Designing a nanobody against a Pseudomonas DUF4279 protein

The target, a DUF4279 domain-containing protein from an unclassified Pseudomonas: MINKKYYIVSAIYAKGDNLNPEEVSSALRLTPTETRSKGALKFLPNGEEIVAPIGLWELREESYSESLDEFIVELIRKYHLIGERKSSLSSVEEFFLDLFISVVSYSDTDTNLVFTLRPDTIVKMNEIGIPIKFTINISADG

The starting binder, a nanobody: DVQLQASGGGSVQAGGSLRLSCVASQNITRFYIMGWYRQVPGSQRERVALITERKAYYAGSVEGRFTISRDNAKNSIYLQMNNLKPEDSAVYYCRASRRESYWGQGTQVTVSS

Computed backbone of the complex, before any changes:
């Protein structure tokens, strides 16, 4: 009876010591939300310097959903064949889709997260062509 | 390493107000979800309020009385607690999550009849 609501952060990551973010953007035909080249300097508010330990290209998006199954269908459509574009990017050492999924509805009775991967869905997910990492944030403590 | 410091707890009469603060040792924009939880001895820790970059969510028992907010410039989240009831008495913990979750040490709230 109570519908769950999910907060989802999806992010495409490309990482590499010699990563050139402009080359990644061109190859993927995507505009990143964050980029860093290895060795880039950033100053924290307290005056400390941070040196980027690795090159990074990130495309991050927030979404809110009431259906994880529908979210997965949309994910497949959105990132169809993205792995094929990586093959031209020798400087990319890691390339993956990271999914952070959290239940944000307040039902006191159920904190479980459930979704179904049918065989035809699994075949379509494979066509994305990169690893998909799931981080499931369930807030109920036992 | 991330450290969260919760403060602002205390004793109040029913109907009173308190404002809790949680200060992070790192830039809070790195976290996807932050929030407040509470625990009464002998019970499980329960969610009170969550905040994402753009939205806040509340437990039904506190909705309309409590307000969670964030101030990215101060690396802080807050919980404004109005019209407090004795059943709100608990240790309140803040939490920040991305790939891992981090917890504050808690701050005690005691509401007298």
């Amino acid at each position: 009876m109570i519908n769950k609501k999910y907060y989802i952060v999806s992010a495409i990551y490309a990482k590499g010591d010699n990563l050139n973010p402009e080359e990644v953007s061109s190859a993927l035909r995507l505009t990143p939300t964050e980029t860093r080249s290895k060795g880039a300097l950033k100053f924290l508010p307290n005056g400390e310097e941070i040196v980027a330990p690795i090159g990074l290209w990130e495309l991050r998006e927030e979404s809110y959903s009431e259906s994880l199954d529908e979210f997965i269908v949309e994910l497949i459509r959105k990132y169809h064949l993205i792995g094929e574009r990586k093959s031209s990017l020798s400087s990319v050492e890691e390339f993956f889709l990271d999914l952070f999924i959290s239940v944000v509805s307040y039902s006191d009775t159920d904190t479980n997260l459930v979704f179904t991967l049918r065989p035809d869905t699994i075949v379509k997910m494979n066509e994305i062509g990169i690893p998909i990492k799931f981080t499931i944030n369930i807030s109920a403590d036992g | 390493d991330v450290q969260l410091q919760a403060s602002g707890g205390g004793s109040v009469q029913a109907g009173g107000s308190l404002r809790l603060s949680c200060v992070a040792s790192q830039n809070i924009t790195r976290f996807y979800i932050m929030g407040w939880y509470r625990q009464v001895p002998g019970s499980q820790r329960e969610r009170v309020a969550l905040i994402t970059e753009r939205k806040a969510y509340y437990a039904g028992s506190v909705e309309g009385r409590f307000t969670i907010s964030r101030d990215n410039a101060k690396n802080s989240i807050y919980l404004q607690m109005n019209n407090l009831k004795p059943e709100d008495s608990a240790v309140y913990y803040c939490r920040a999550s991305r790939r891992e979750s981090y917890w504050g040490q808690g701050t005690q709230v005691t509401v007298s009849s």

The site is a face of beta strands where target Y7, V9, Y13 and F100 lie among charged residues, next to a loop bearing target V104 and Y106. Numbering runs sequentially along each chain, without an antibody scheme. Every structure and effect on binding described here is predicted by computation, not measured. Each variant is made from the working design, the best so far, which only a superior variant replaces.

Binder R98, in CDR3, hydrogen-bonds to target Y13 and forms a salt bridge with target E58, but lies near the positive target R60. What does R98G do?

Result: The variant is about level by the score. Glycine only grazes target F100 and T135. Relief from repulsion may offset the lost bonds.

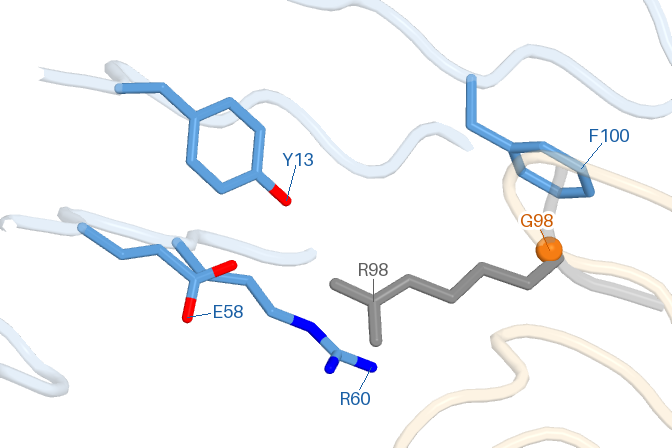
R98G, with the old side chain gray, the new residue orange, and target Y13, E58, R60 and F100 blue. Dashes in these pictures mark polar contacts in a single prediction; a bond that most other predictions lack is treated as absent in the text.

In CDR1, binder Y32 rests against target V9, R60 and F100. What happens when Y32F removes its hydroxyl?

Result: Little changes by the score. Phenylalanine still meets target V9 and F100, suggesting that the ring does most of the work.

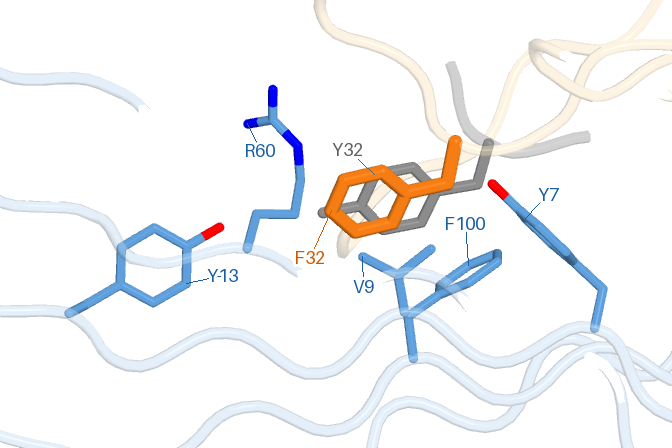
Y32F beside target V9, R60 and F100.

Binder K55, in CDR2, leans on target Y64. How does the charge reversal K55D fare with R98S, which removes the arginine bonded to target Y13 and E58?

Result: By the score, it is roughly a tie. Binder D55 hydrogen-bonds to target Y64, while S98 makes only glancing contact. Neither positive charge appears essential.

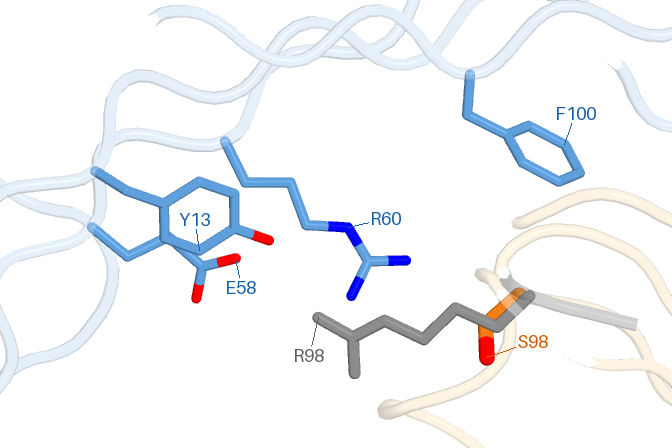
R98S among target Y13, E58, R60 and F100.

Binder R30, in CDR1, has no steady partner. What if R30D reverses its charge while K55R places arginine against target Y64?

Result: The variant is superior by the score, and both mutations enter the working design. Binder D30 forms a salt bridge with target K42, and R55 keeps the Y64 contact while hydrogen-bonding to the backbone of target I2. Either mutation could be responsible.

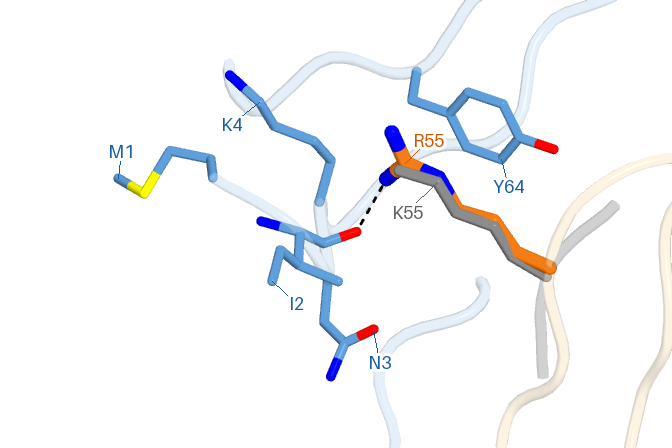
K55R near target I2 and Y64.

Binder L50 and Y57, in CDR2, both lie against target V104 and Y106. What follows from L50A with Y57Q?

Result: This pair is far inferior by the score, and the binder cannot be placed reliably. A shorter side chain and a polar amide probably cover this hydrophobic patch poorly, though their effects cannot be separated.

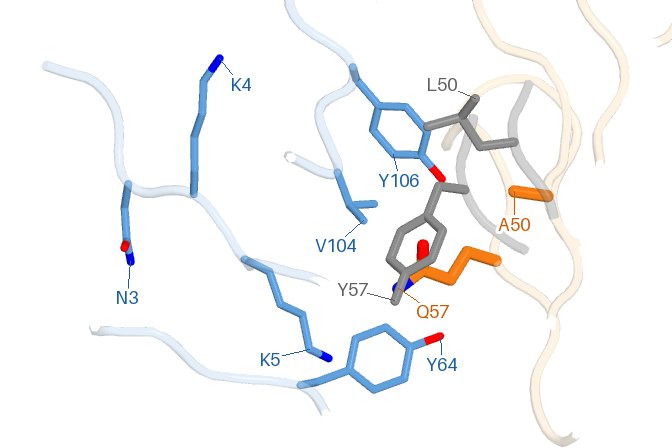
L50A and Y57Q with target Y64, V104 and Y106.

Binder I33, in CDR1, contacts target Y7 and F100, while R54, in CDR2, skims target E62 and Y64. How do I33L and R54M fare together?

Result: The score marks the variant as far inferior. With no trustworthy model of the complex, contacts cannot say which mutation is to blame.

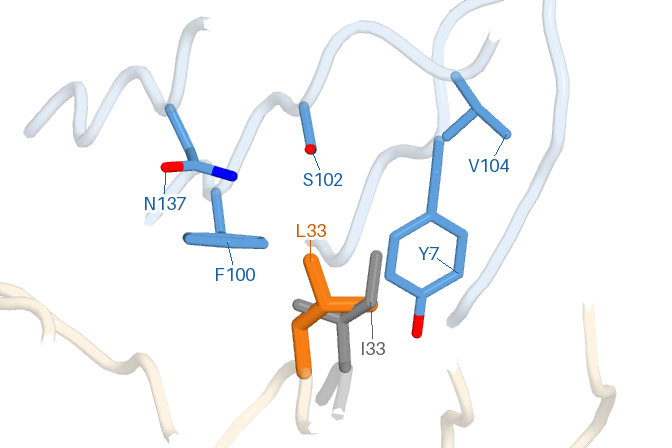
I33L beside target Y7 and F100.

Binder Y32 now hydrogen-bonds to target Y13 and, through backbone, to target Y7, besides touching target V9, R60 and F100. What does Y32R bring?

Result: Arginine is far inferior by the score, leaving the binder's placement uncertain. Since phenylalanine is tolerated, the likely causes are the missing ring and a positive charge near target R60.

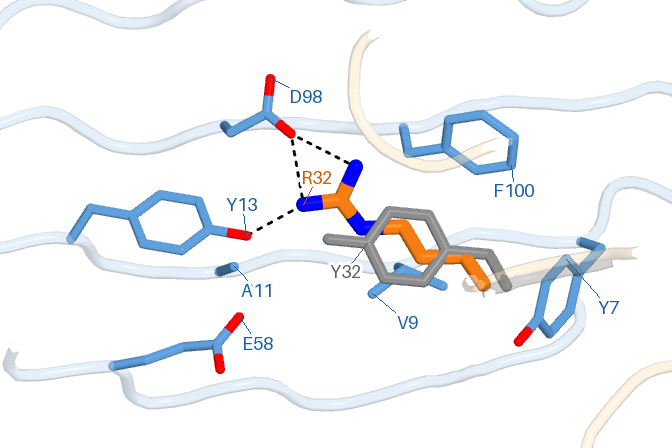
Y32R among target Y7, V9, Y13 and F100.

Binder R95, in CDR3, hydrogen-bonds to the backbone of target I138. What is the effect of R95N?

Result: The variant is inferior by the score. Asparagine makes no lasting contact, probably because it is too short to reach that backbone.

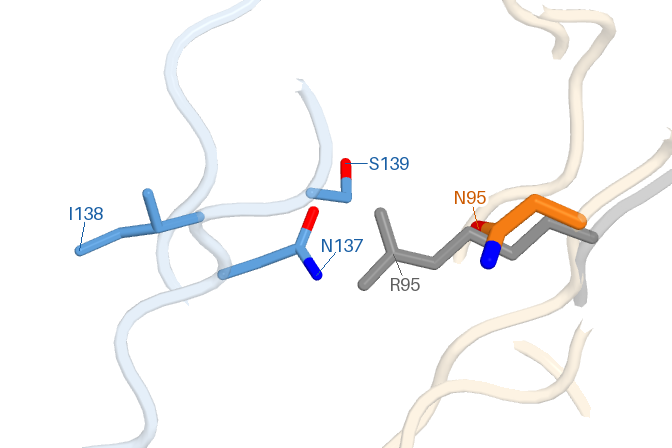
R95N near target N137, I138 and S139.

Binder R55 touches target I2 and Y64, while S97, in CDR3, sits against target F100 and hydrogen-bonds to target N137. What if R55Y and S97H put rings at both positions?

Result: By the score, the pair is inferior. Both new residues keep those neighbors, but position 55 loses its hydrogen bond, and binder R95 loses its bond to target I138. The rings may shift the fit, though neither is tested alone.

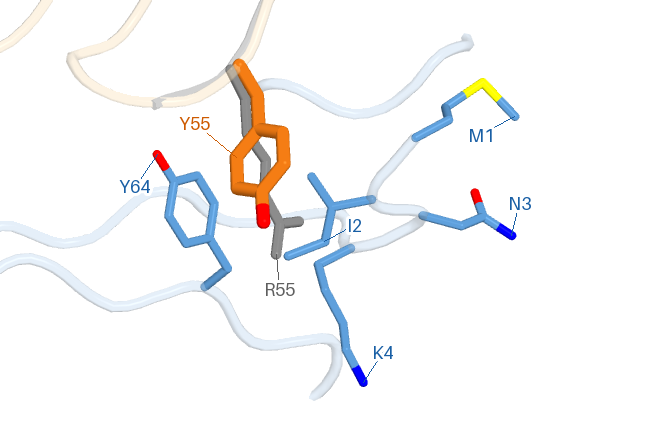
R55Y beside target I2 and Y64.

R55A trims away the binder arginine that bonds to the backbone of target I2 and leans on target Y64. How does it compare?

Result: Alanine is superior by the score and joins the working design. It touches both target residues, and binder Y57 now hydrogen-bonds to the I2 backbone. A small side chain may leave room for that neighbor to settle.

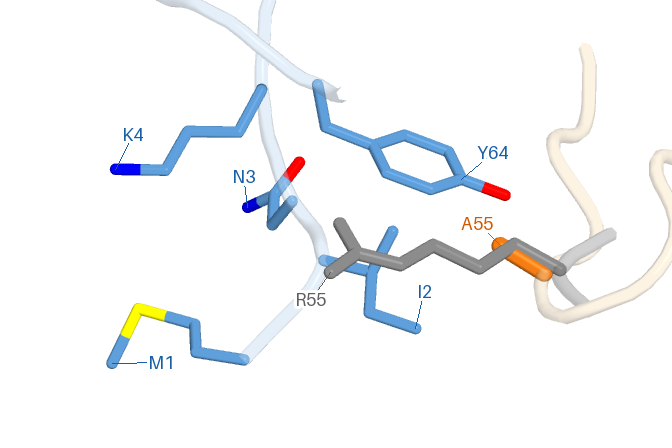
R55A beside target I2 and Y64.

Binder R99, in CDR3, forms a salt bridge with target D98 but sits near the positive target K133. What happens when R99S accompanies I33L, at the position facing target Y7 and F100?

Result: The combination is superior by the score, and both are kept. Leucine retains the aromatic contacts, S99 hydrogen-bonds to target K133, and binder Y32 gains a bond to target D98. Removing repulsion plausibly helps, although neither mutation is isolated. Leucine's acceptance here points toward R54M in the earlier setback, but the surrounding sequence differs.

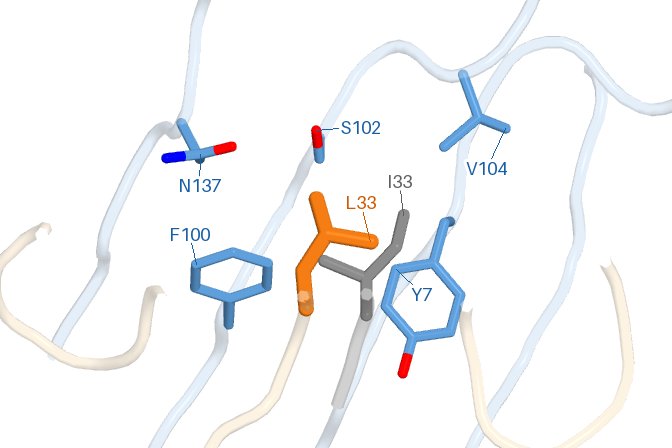
I33L with target Y7, F100 and V104.

Binder S99 now bonds to target K133. What does the larger ring of S99Y do?

Result: Tyrosine proves inferior by the score. It hydrogen-bonds to target Y13 and presses against target Y13 and D98, but the K133 bond disappears, as does the one from binder Y32 to target D98. It may intrude on Y32's partners.

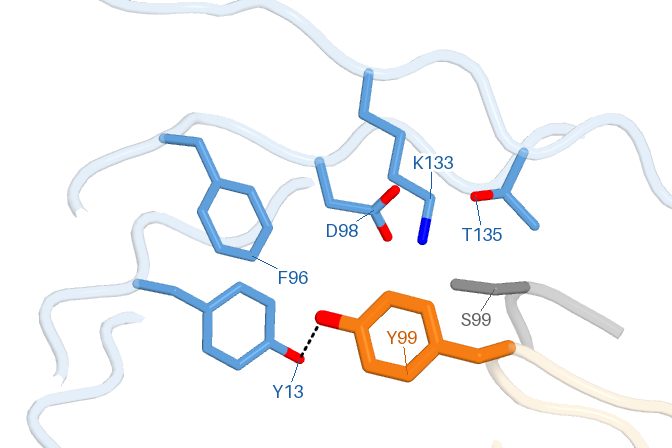
S99Y among target Y13, D98 and K133.

Binder R98 still hydrogen-bonds to target Y13, close to target R60. How does R98Y fare?

Result: It comes out inferior by the score. The ring loses that bond and only brushes target F100 and T135. Because glycine and serine also give up the bond, awkward bulk is the likelier cause.

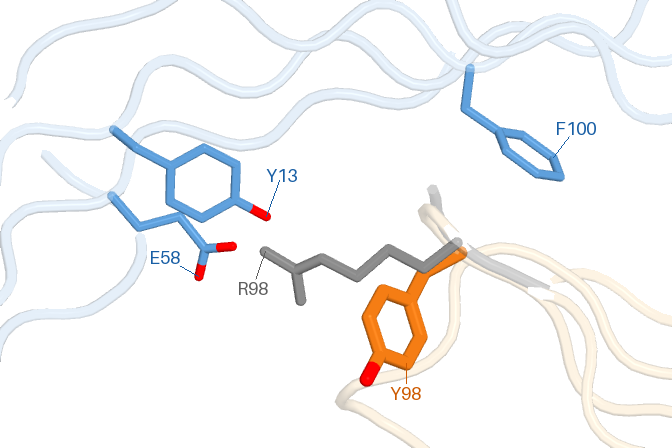
R98Y near target Y13, E58 and F100.

What if R98Q replaces that same arginine, the partner of target Y13, with a flexible, neutral side chain?

Result: The score is essentially unchanged. Glutamine lightly touches target Y13, F100 and T135, consistent with a position that contributes little but accommodates a rigid ring poorly.

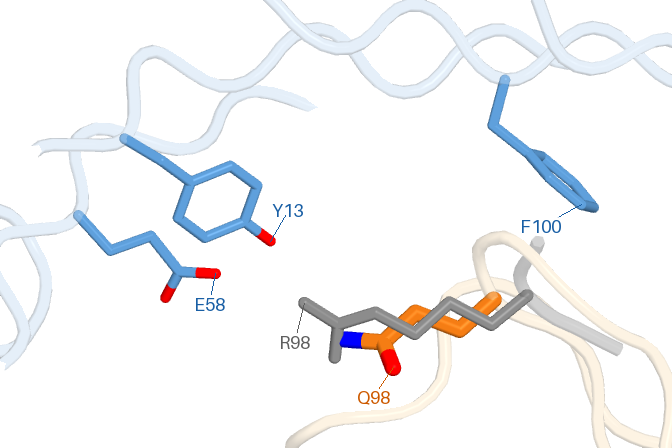
R98Q near target Y13, E58 and F100.

In CDR2, binder E53 touches target E62 and makes a backbone hydrogen bond with it despite their shared charge, while Y58 scarcely reaches target Y106. What comes of E53S with Y58R?

Result: The variant is comparable by the score. Serine hydrogen-bonds to target E62, and arginine stays peripheral. The contacts do not explain why removing the repulsion brings no gain.

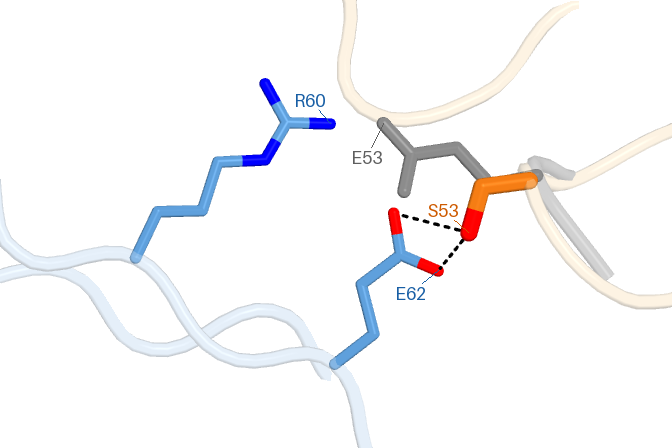
E53S beside target R60 and E62.

Binder Y57 covers target V104 and Y106 and hydrogen-bonds to the backbone of target I2. What happens when Y57F takes away its hydroxyl?

Result: The two designs are about even by the score, so tyrosine stays. Phenylalanine lies against target I2, Y64 and V104, and this nonpolar contact may make up for the lost bonding.

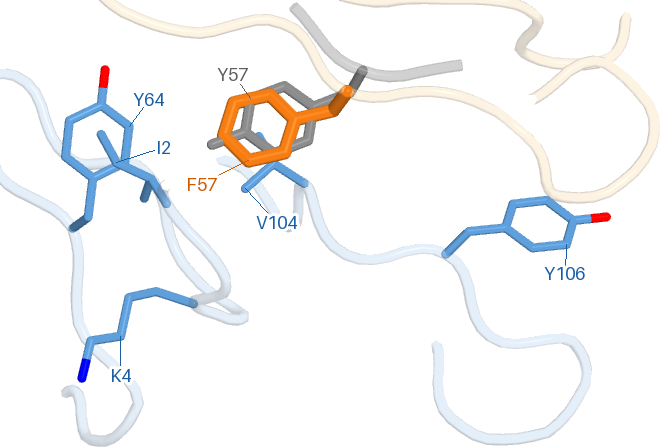
Y57F among target I2, Y64, V104 and Y106.

The best design overall carries R30D, I33L, K55A and R99S. It is far superior to the start by the score, and its interface is predicted with confidence.

Its sequence: DVQLQASGGGSVQAGGSLRLSCVASQNITDFYLMGWYRQVPGSQRERVALITERAAYYAGSVEGRFTISRDNAKNSIYLQMNNLKPEDSAVYYCRASRSESYWGQGTQVTVSS

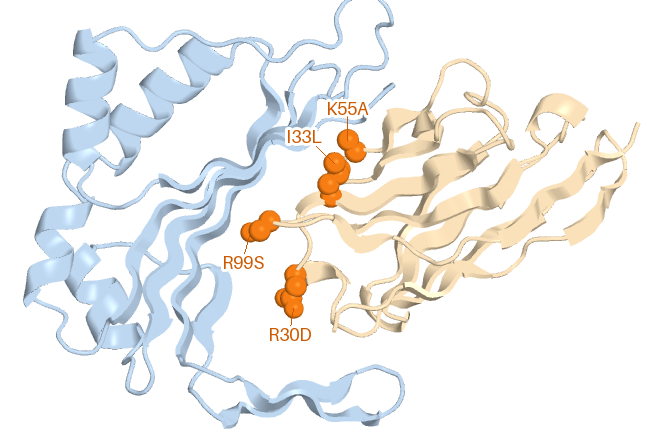
The final complex, with the target pale blue, the binder pale orange and the mutated side chains as orange spheres.

The predictions favor a binder that covers two hydrophobic patches. An aromatic ring at binder position 32 and leucine or isoleucine at 33 meet target Y7, V9 and F100. Binder L50 and an aromatic ring at 57 meet the loop around target V104 and Y106, whose backbone also bonds to binder R47.

Around these patches, the predictions favor alanine at binder position 55, serine at 97 and 99, and arginine over asparagine at 95. Aspartate at 30 is less certain: it arrives with another mutation, and in the final model it lacks the salt bridge and sits near the negative target E34. Binder position 98 accepts small or flexible residues.

The predictions disfavor arginine at binder position 32, tyrosine at 98 or 99, and stripping the hydrophobic side chains from 50 and 57 together. R54M, R55Y and S97H also call for caution, though each appears only in a pair.